Side-chain choices in a nanobody against archaemetzincin

The target was archaemetzincin from Haloarcula marismortui: MHVDIVPVGEVSAQVKREASDGLRSVYDCEVSMHEPQSIPAGAYDGDRDQYRAEEFIDLARRVGSGGKNIAITPKDLFYRRRNYVFGLAYLGGSGSVISTYRLQTSSDGGFSNRSAGEIFSQRVRKEVVHEVGHTLGLEHCDNKRCVMNFSPTVRQVDVKEVSLCGSCQRNVL

The starting nanobody, numbered sequentially like the target, was: QWQLVESGGGLVQAGGSLRLSCTASGFTFKDSSMGWYRQTAGNEREWVALITDHDKRNYADSVKGRFTISRDNAKNTVYLQMNSLKPEDTAVYYCTATKYRGDIIIAEYWGQGTPVTVSS

The predicted pose of the binder on its target:
């Protein structure tokens, strides 16, 4: 299996590294890191001050080589009526996206800067693994420790592991 | 089998109006997000407008104030009213339907397209 990572906007070396390492570790896959892409102009919704997630997925599919494609962006995303999302993916399709915008915790008063950086890195890894999991046909898992558990808040992301549970792992192997 | 059938395209002078229609069958229309994309020759498809299953409407900045999306769930039909048309609105217009479950897109349907030409 081959996964194409498509950075959209300014994506740090840390985020790129966590994304590729997470995918290689969990899915034992080949990973290509593409050149950064410009924010798609038609994705912006001025009333929300946010970007439509589906347009980032479409961009990743155009830039990628026809395998599994994941866009990564620091921009704040929405889809449908939701105020924000961490990611969106096609079930059993070729496209996905994650946003790092809301994965950073700016008010973690109980953590050091190193601890905050480690938490952010783990959130990036978990969200990338989660959305690529959907492209492989995995739905949400009821096991709250599984990376495929539905986690609409960073607190719920922090509770789960980066790995697939045994059941989910059997469904993709 | 599902279908999305667009109609109402054609030739119109700049400043004119057209109303596109898209009639759906073979899936639950009222639960779907409906939308319009357009494509010019040699270019990527671009998003134009969206109407959710709860009538929330969103528009690309290039069409705000000129285009209006609406839906009639009794007729399984979505509409795009296009006013104050410009030559740059010339494109093939595609109707789309999208179904979601949480952060997953579980179905995406596309029509065959209806051409719109705006003469200067």
């Amino acid at each position: 299996m081959h996964v194409d990572i498509v950075p959209v906007g300014e994506v740090s070396a840390q985020v790129k590294r966590e994304a590729s390492d997470g995918l290689r570790s969990v899915y034992d896959c080949e990973v290509s890191m593409h050149e950064p892409q410009s924010i798609p102009a038609g994705a912006y919704d001025g009333d929300r001050d946010q970007y439509r997630a589906e347009e980032f997925i479409d961009l990743a599919r155009r830039v990628g080589s026809g395998g599994k494609n994941i866009a990564i962006t620091p921009k704040d995303l929405f889809y449908r009526r939701r105020n924000y999302v961490f990611g969106l993916a096609y079930l059993g399709g070729s496209g996905s996206v994650i946003s790092t915008y809301r994965l950073q915790t700016s008010s973690d008063g109980g953590f050091s800067n190193r601890s905050a950086g480690e938490i952010f890195s783990q959130r990036v890894r978990k969200e990338v693994v989660h959305e690529v999991g959907h492209t492989l046909g995995l739905e949400h898992c009821d096991n709250k420790r599984c990376v495929m558990n539905f986690s609409p808040t960073v607190r719920q992301v922090d509770v789960k592991e980066v790995s697939l549970c045994g059941s989910c792992q059997r469904n993709v192997l | 089998q599902w279908q999305l059938v667009e109609s109402g395209g054609g030739l119109v002078q700049a400043g004119g109006s057209l109303r596109l229609s898209c009639t759906a069958s073979g899936f639950t229309f009222k639960d779907s997000s409906m939308g319009w994309y357009r494509q010019t020759a040699g270019n990527e498809r671009e998003w134009v407008a969206l109407i959710t299953d709860h009538d929330k409407r969103n528009y690309a900045d290039s069409v705000k104030g000129r285009f209006t999306i609406s839906r009639d769930n009794a007729k399984n039909t979505v509409y795009l009213q296009m006013n104050s048309l410009k030559p740059e609105d010339t494109a093939v217009y595609y109707c789309t339907a999208t179904k979601y479950r949480g952060d997953i897109i579980i179905a995406e349907y596309w029509g065959q397209g209806t051409p719109v030409t705006v003469s200067s």

All structures and effects on binding described here were computed, and none was measured.

The first variant combined Asp31Asn in the binder's CDR1 with Lys56Tyr in CDR2. Asp31 had no lasting contact with the target, and Lys56 only grazed target Arg48 and Arg81. The mutant was expected to bind slightly less avidly than the starting design, which was retained. Asn31 made no steady contact either, while Tyr56 hydrogen-bonded to target Arg48 and lay against Arg80 and Arg81. Binder Ile105 and Ile106 gained some packing, but His54 and Asp103 lost hydrogen bonds to target Arg81 and Tyr79, respectively. The contacts did not clearly explain the small decline.

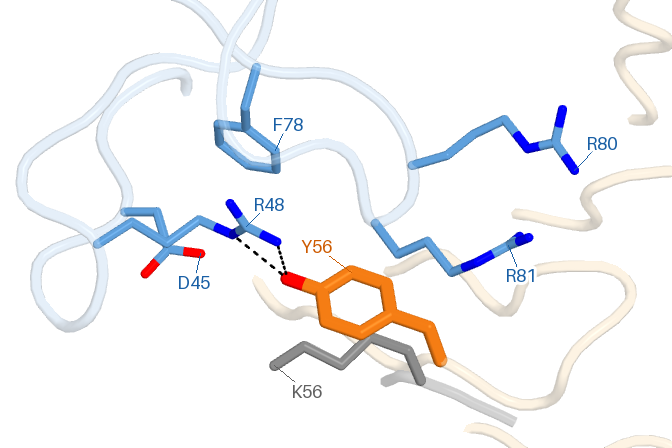
Lys56Tyr is shown with the old side chain in gray, the new one in orange, and target residues, including Arg48, Arg80 and Arg81, in blue. Here and below, any dashes link polar atoms that lie close in one sampled model; the description keeps to bonds found in a majority of the models.

The next variant paired His54Tyr in CDR2 with Tyr100Leu in CDR3. His54 had hydrogen-bonded to target Arg81, while Tyr100 had hydrogen-bonded to target Glu54 and rested against Tyr79, Arg80 and Leu88. What the pair did to predicted binding was weaken it greatly. The binder could not be placed reliably, so its new contacts were unknown. Losing the ring and hydroxyl of Tyr100 may have mattered, but so may the larger ring at position 54.

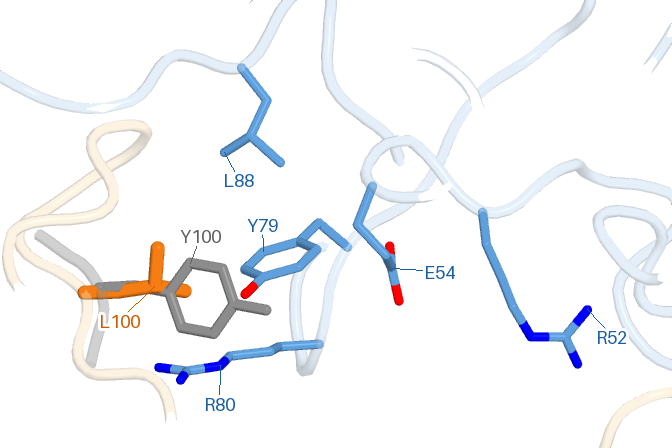
Tyr100Leu is shown among target Glu54, Tyr79, Arg80 and Leu88.

Tyr100Glu and Asp103Lys were then made together in CDR3. Besides removing the same tyrosine, this replaced an aspartate that hydrogen-bonded to target His130, His134 and His140, made backbone bonds with Tyr79 and Ala89, and sat near the like-charged Glu131. The combination was computed to be slightly unfavorable for binding and was dropped. Glu100 hydrogen-bonded to target Tyr79 and formed a salt bridge with Arg81, while Lys103 lay against target Arg82, Val85 and Phe150. These new partners may have repaid much of what was lost.

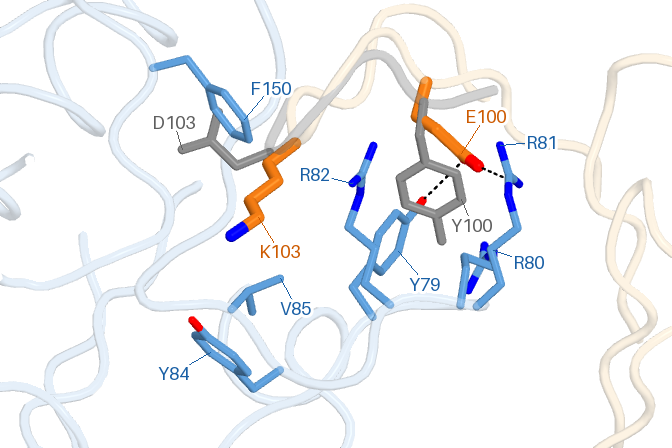
Tyr100Glu and Asp103Lys are shown with target Tyr79, Arg81, Arg82, Val85 and Phe150.

Another variant joined Tyr100Lys to Gly102Phe. Both original residues touched target Tyr79, the tyrosine through packing and the glycine through a backbone hydrogen bond. The pair was a large predicted loss for binding. No dependable bound arrangement emerged. A lysine might have been repelled by target Arg80 and Arg81, and phenylalanine might have been too bulky for the glycine's place in the loop.

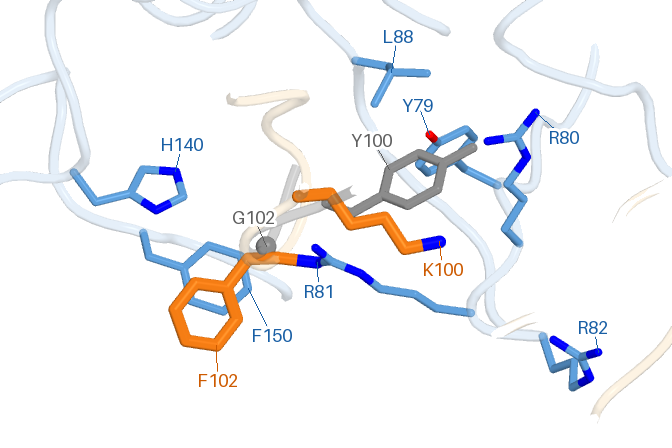
Tyr100Lys and Gly102Phe are shown with target Tyr79, Arg80, Arg81 and Phe150.

Gly102Ile was tried with Ile104Thr, changing that glycine along with an isoleucine that nestled against target Leu91, His134 and His140. For this variant, modelled binding deteriorated sharply. The complex was too uncertain for contacts to be read. Branched isoleucine could have restricted the backbone at position 102, while threonine offered less nonpolar surface at 104.

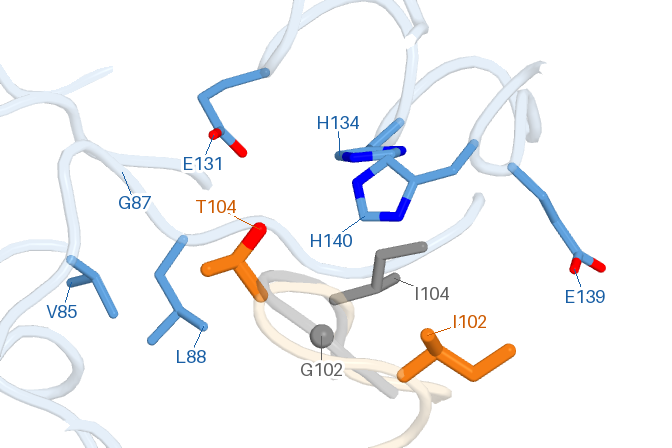
Gly102Ile and Ile104Thr are shown near target Val85, Leu88, His134 and His140.

Tyr100Gln with Gly102Ile again altered two of the binder's contacts with target Tyr79. All told, this variant was predicted to bind far more weakly than the starting design. Its position on the target was unreliable. Every replacement of Gly102 had gone this way, suggesting that the loop needed glycine's small size or flexibility, although a second substitution was present each time.

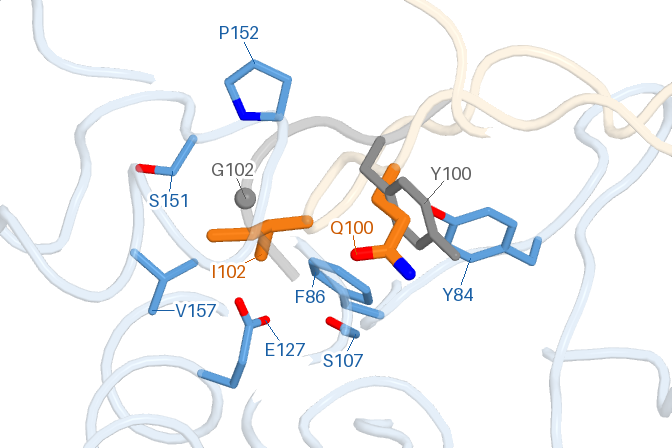
Tyr100Gln and Gly102Ile are shown near target Tyr84, Phe86 and Pro152, with the old binder superimposed on the new pose.

Farther along CDR3, Ile104Tyr was combined with Ile105Leu. Ile104 had touched target Leu91, His134 and His140, while Ile105 had leaned on target Leu88 and Tyr90 and paired its backbone with those of Ala89 and Leu91. The mutant was expected to bind much less avidly, leaving the starting sequence as the best design so far. No trustworthy structure resulted. Pairing with this target strand may have depended on side-chain shape, since tyrosine is bulkier than isoleucine and leucine is less inclined to an extended backbone.

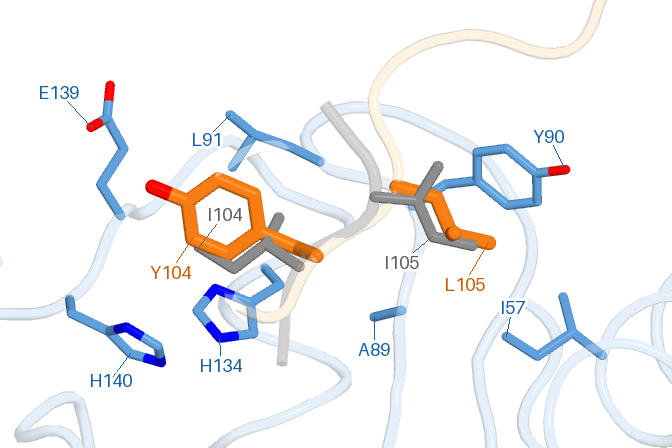
Ile104Tyr and Ile105Leu are shown with target Tyr90, Leu91, His134 and His140.

Lys56Tyr then returned, alongside Ile104Met. Lys56 had only brushed target Arg48 and Arg81, and Ile104 had sat by target Leu91, His134 and His140. The predicted effect on binding was to strengthen it, and both substitutions were carried forward. Tyr56 again hydrogen-bonded to target Arg48 and lay against Arg80 and Arg81. Met104 touched target Leu91, His134 and Glu139. Because Tyr56 had made the same contacts in the slightly weaker first variant, flexible methionine plausibly contributed, though the absence of Asp31Asn clouded that comparison.

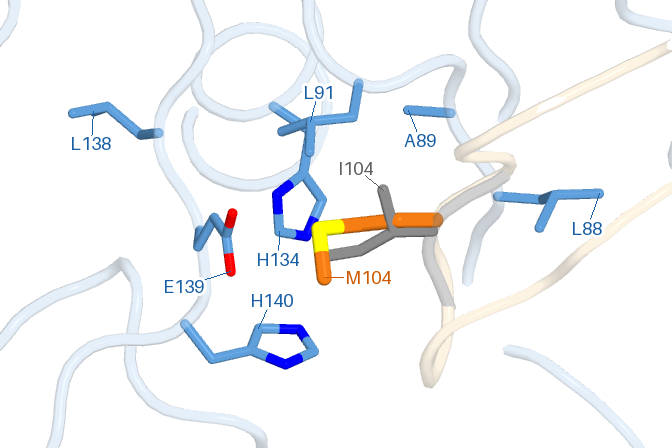
Ile104Met is shown among target Leu91, His134, Glu139 and His140.

On this new background came His54Asp and Ile106Leu. His54 no longer held any steady contact, and Ile106, in CDR3, touched target Leu91. The pair was computed to be favorable for binding and became part of the best design so far. Asp54 formed a salt bridge with target Arg81, and Leu106 stayed against Leu91. Target Arg80 gained a hydrogen bond from binder Ser33 but lost its salt bridge with binder Asp53. An acid facing this arginine-rich loop was a likely benefit, though its effect could not be separated from the leucine's.

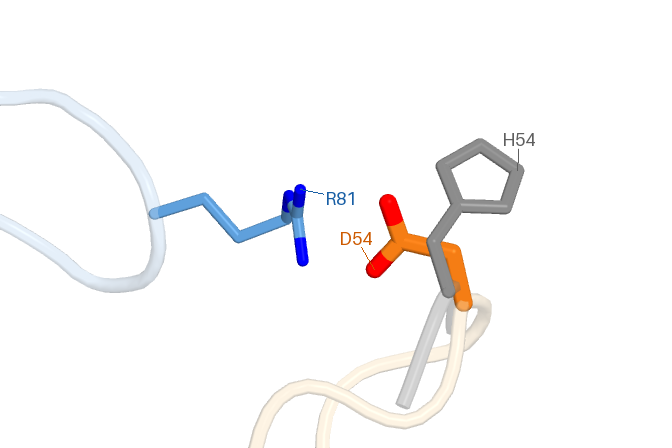
His54Asp is shown beside target Arg81.

Tyr100Phe and Glu108Asp followed in CDR3. At this stage Tyr100 rested on target Tyr79 and Arg80, while Glu108 both touched and hydrogen-bonded to target Tyr90. The pair was a predicted loss for binding and was not kept. Both new residues preserved those contacts, but binder Ser33 and Thr52 lost contacts with target Arg80, and Asp54 lost its packing against Arg81. Removing a hydroxyl and shortening an acid may have shifted how the other loops sat.

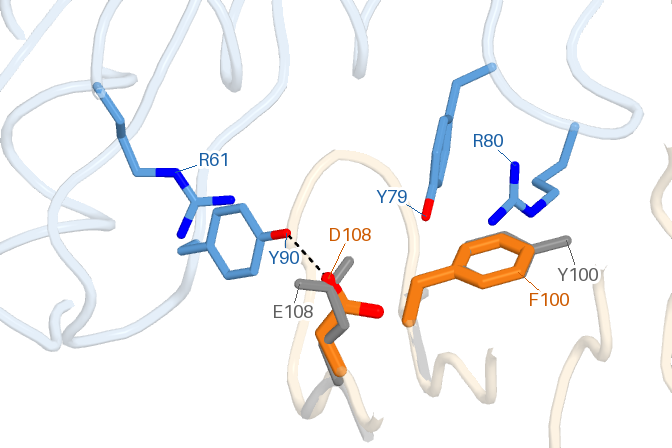
Tyr100Phe and Glu108Asp are shown with target Arg61, Tyr79, Arg80 and Tyr90.

Arg57Thr in CDR2 and Ala107Arg in CDR3 changed two residues that had no persistent target partner. For this variant, predicted binding remained about the same, so the best design so far stood. Neither new side chain engaged the target, which probably explained the indifference. Binder Tyr37 lost a hydrogen bond to target Glu55, and Tyr56 lost contacts with target Arg48 and Arg80, at no evident cost.

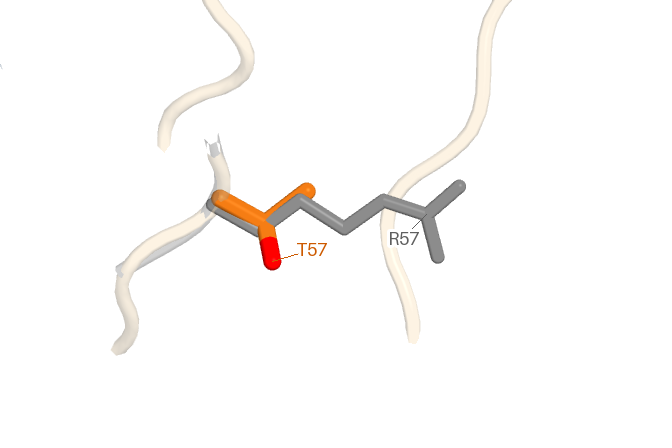
Arg57Thr is shown with no target residue near enough to be drawn.

Arg57Thr was also paired with Asn58Arg, which replaced a residue hydrogen-bonded to target Asp45. All told, this variant was modelled to bind about as well as the best design so far, and it was not adopted. Arg58 formed salt bridges with target Asp45 and Asp47 and lay against Arg48, but binder Tyr56 again lost its hold on Arg48 and Arg80. The added salt bridges brought no net gain, perhaps because charged groups must give up water to pair.

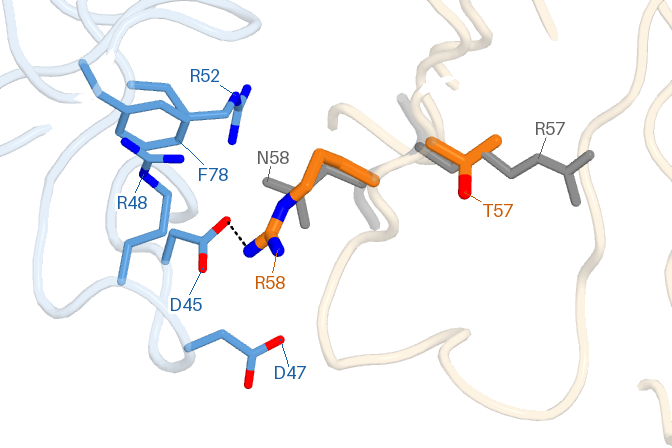
Arg57Thr and Asn58Arg are shown with target Asp45, Asp47 and Arg48.

Asp103His was next combined with Glu108Gln. Asp103 still bonded to target Ala89, His130, His134 and His140, close to Glu131, and Glu108 contacted target Tyr90. The mutant was expected to bind more avidly than the best design so far, and both substitutions were kept. His103 gave up the aspartate's hydrogen bonds and settled against target Tyr79, Val85 and Phe150, while Gln108 retained the hydrogen bond to Tyr90. Binder Asp53 also regained its salt bridge with target Arg80. Relief of repulsion from Glu131, together with ring packing, may have outweighed the lost bonds.

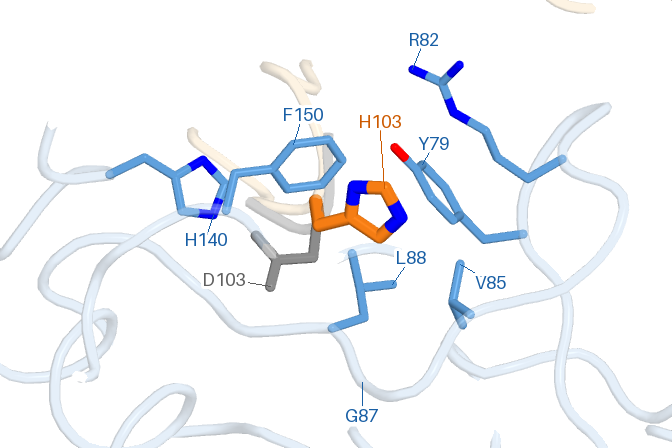
Asp103His is shown among target Tyr79, Val85, His140 and Phe150.

Thr52Leu in CDR2 was tried with the reversion His103Asp. Thr52 had touched target Arg80, and His103 had rested on target Tyr79, Val85 and Phe150. What these substitutions did to computed binding was weaken it, and they were discarded. Leu52 reached both Arg80 and Arg81, while Asp103 recovered its hydrogen bonds and its place near target Glu131. This agreed with a preference for histidine over aspartate at position 103, although Leu52 could have shared the responsibility.

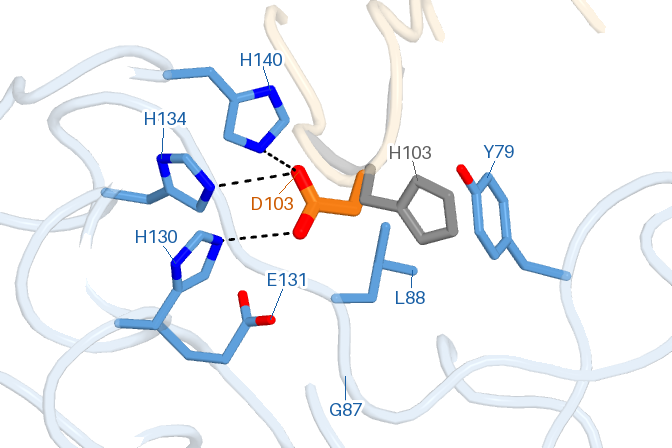
His103Asp is shown with target His130, Glu131, His134 and His140.

The best design overall carried His54Asp, Lys56Tyr, Asp103His, Ile104Met, Ile106Leu and Glu108Gln, and was predicted to bind far better than the starting nanobody. Its sequence was: QWQLVESGGGLVQAGGSLRLSCTASGFTFKDSSMGWYRQTAGNEREWVALITDDDYRNYADSVKGRFTISRDNAKNTVYLQMNSLKPEDTAVYYCTATKYRGHMILAQYWGQGTPVTVSS

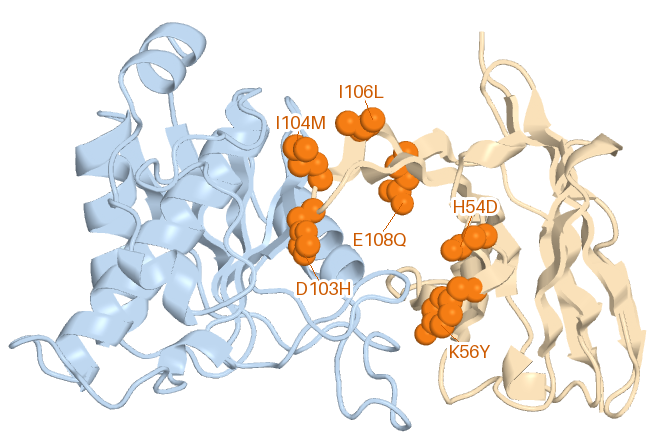
The final complex is shown with the target in pale blue, the binder in pale orange, and the side chains that differ from the start as orange spheres.

Because substitutions came in pairs, preferences at single positions remained inferences. The predictions favored a CDR3 that ran along the target strand from Leu88 to Leu91, with binder Ile105 pairing backbones, nonpolar Met104 and Leu106 against target Leu91, and a hydrogen-bonding glutamine at 108 facing target Tyr90. Earlier in that loop they favored tyrosine at 100, glycine at 102, and histidine at 103 against target Tyr79, Val85 and Phe150. In CDR2 they favored acids at 53 and 54 and a tyrosine at 56 to meet target Arg80, Arg81 and Arg48. Binder Arg101 and framework residues Tyr37, Glu44, Trp47, Asp61 and Lys64 also made contacts but were never varied.

Arginine at binder position 58 or 107 brought no predicted advantage. The predictions argued against an acid at 103 near target Glu131 and, most strongly, against combinations that put bulk at 102, exchanged Tyr100 for leucine, lysine or glutamine, or placed threonine or tyrosine at 104.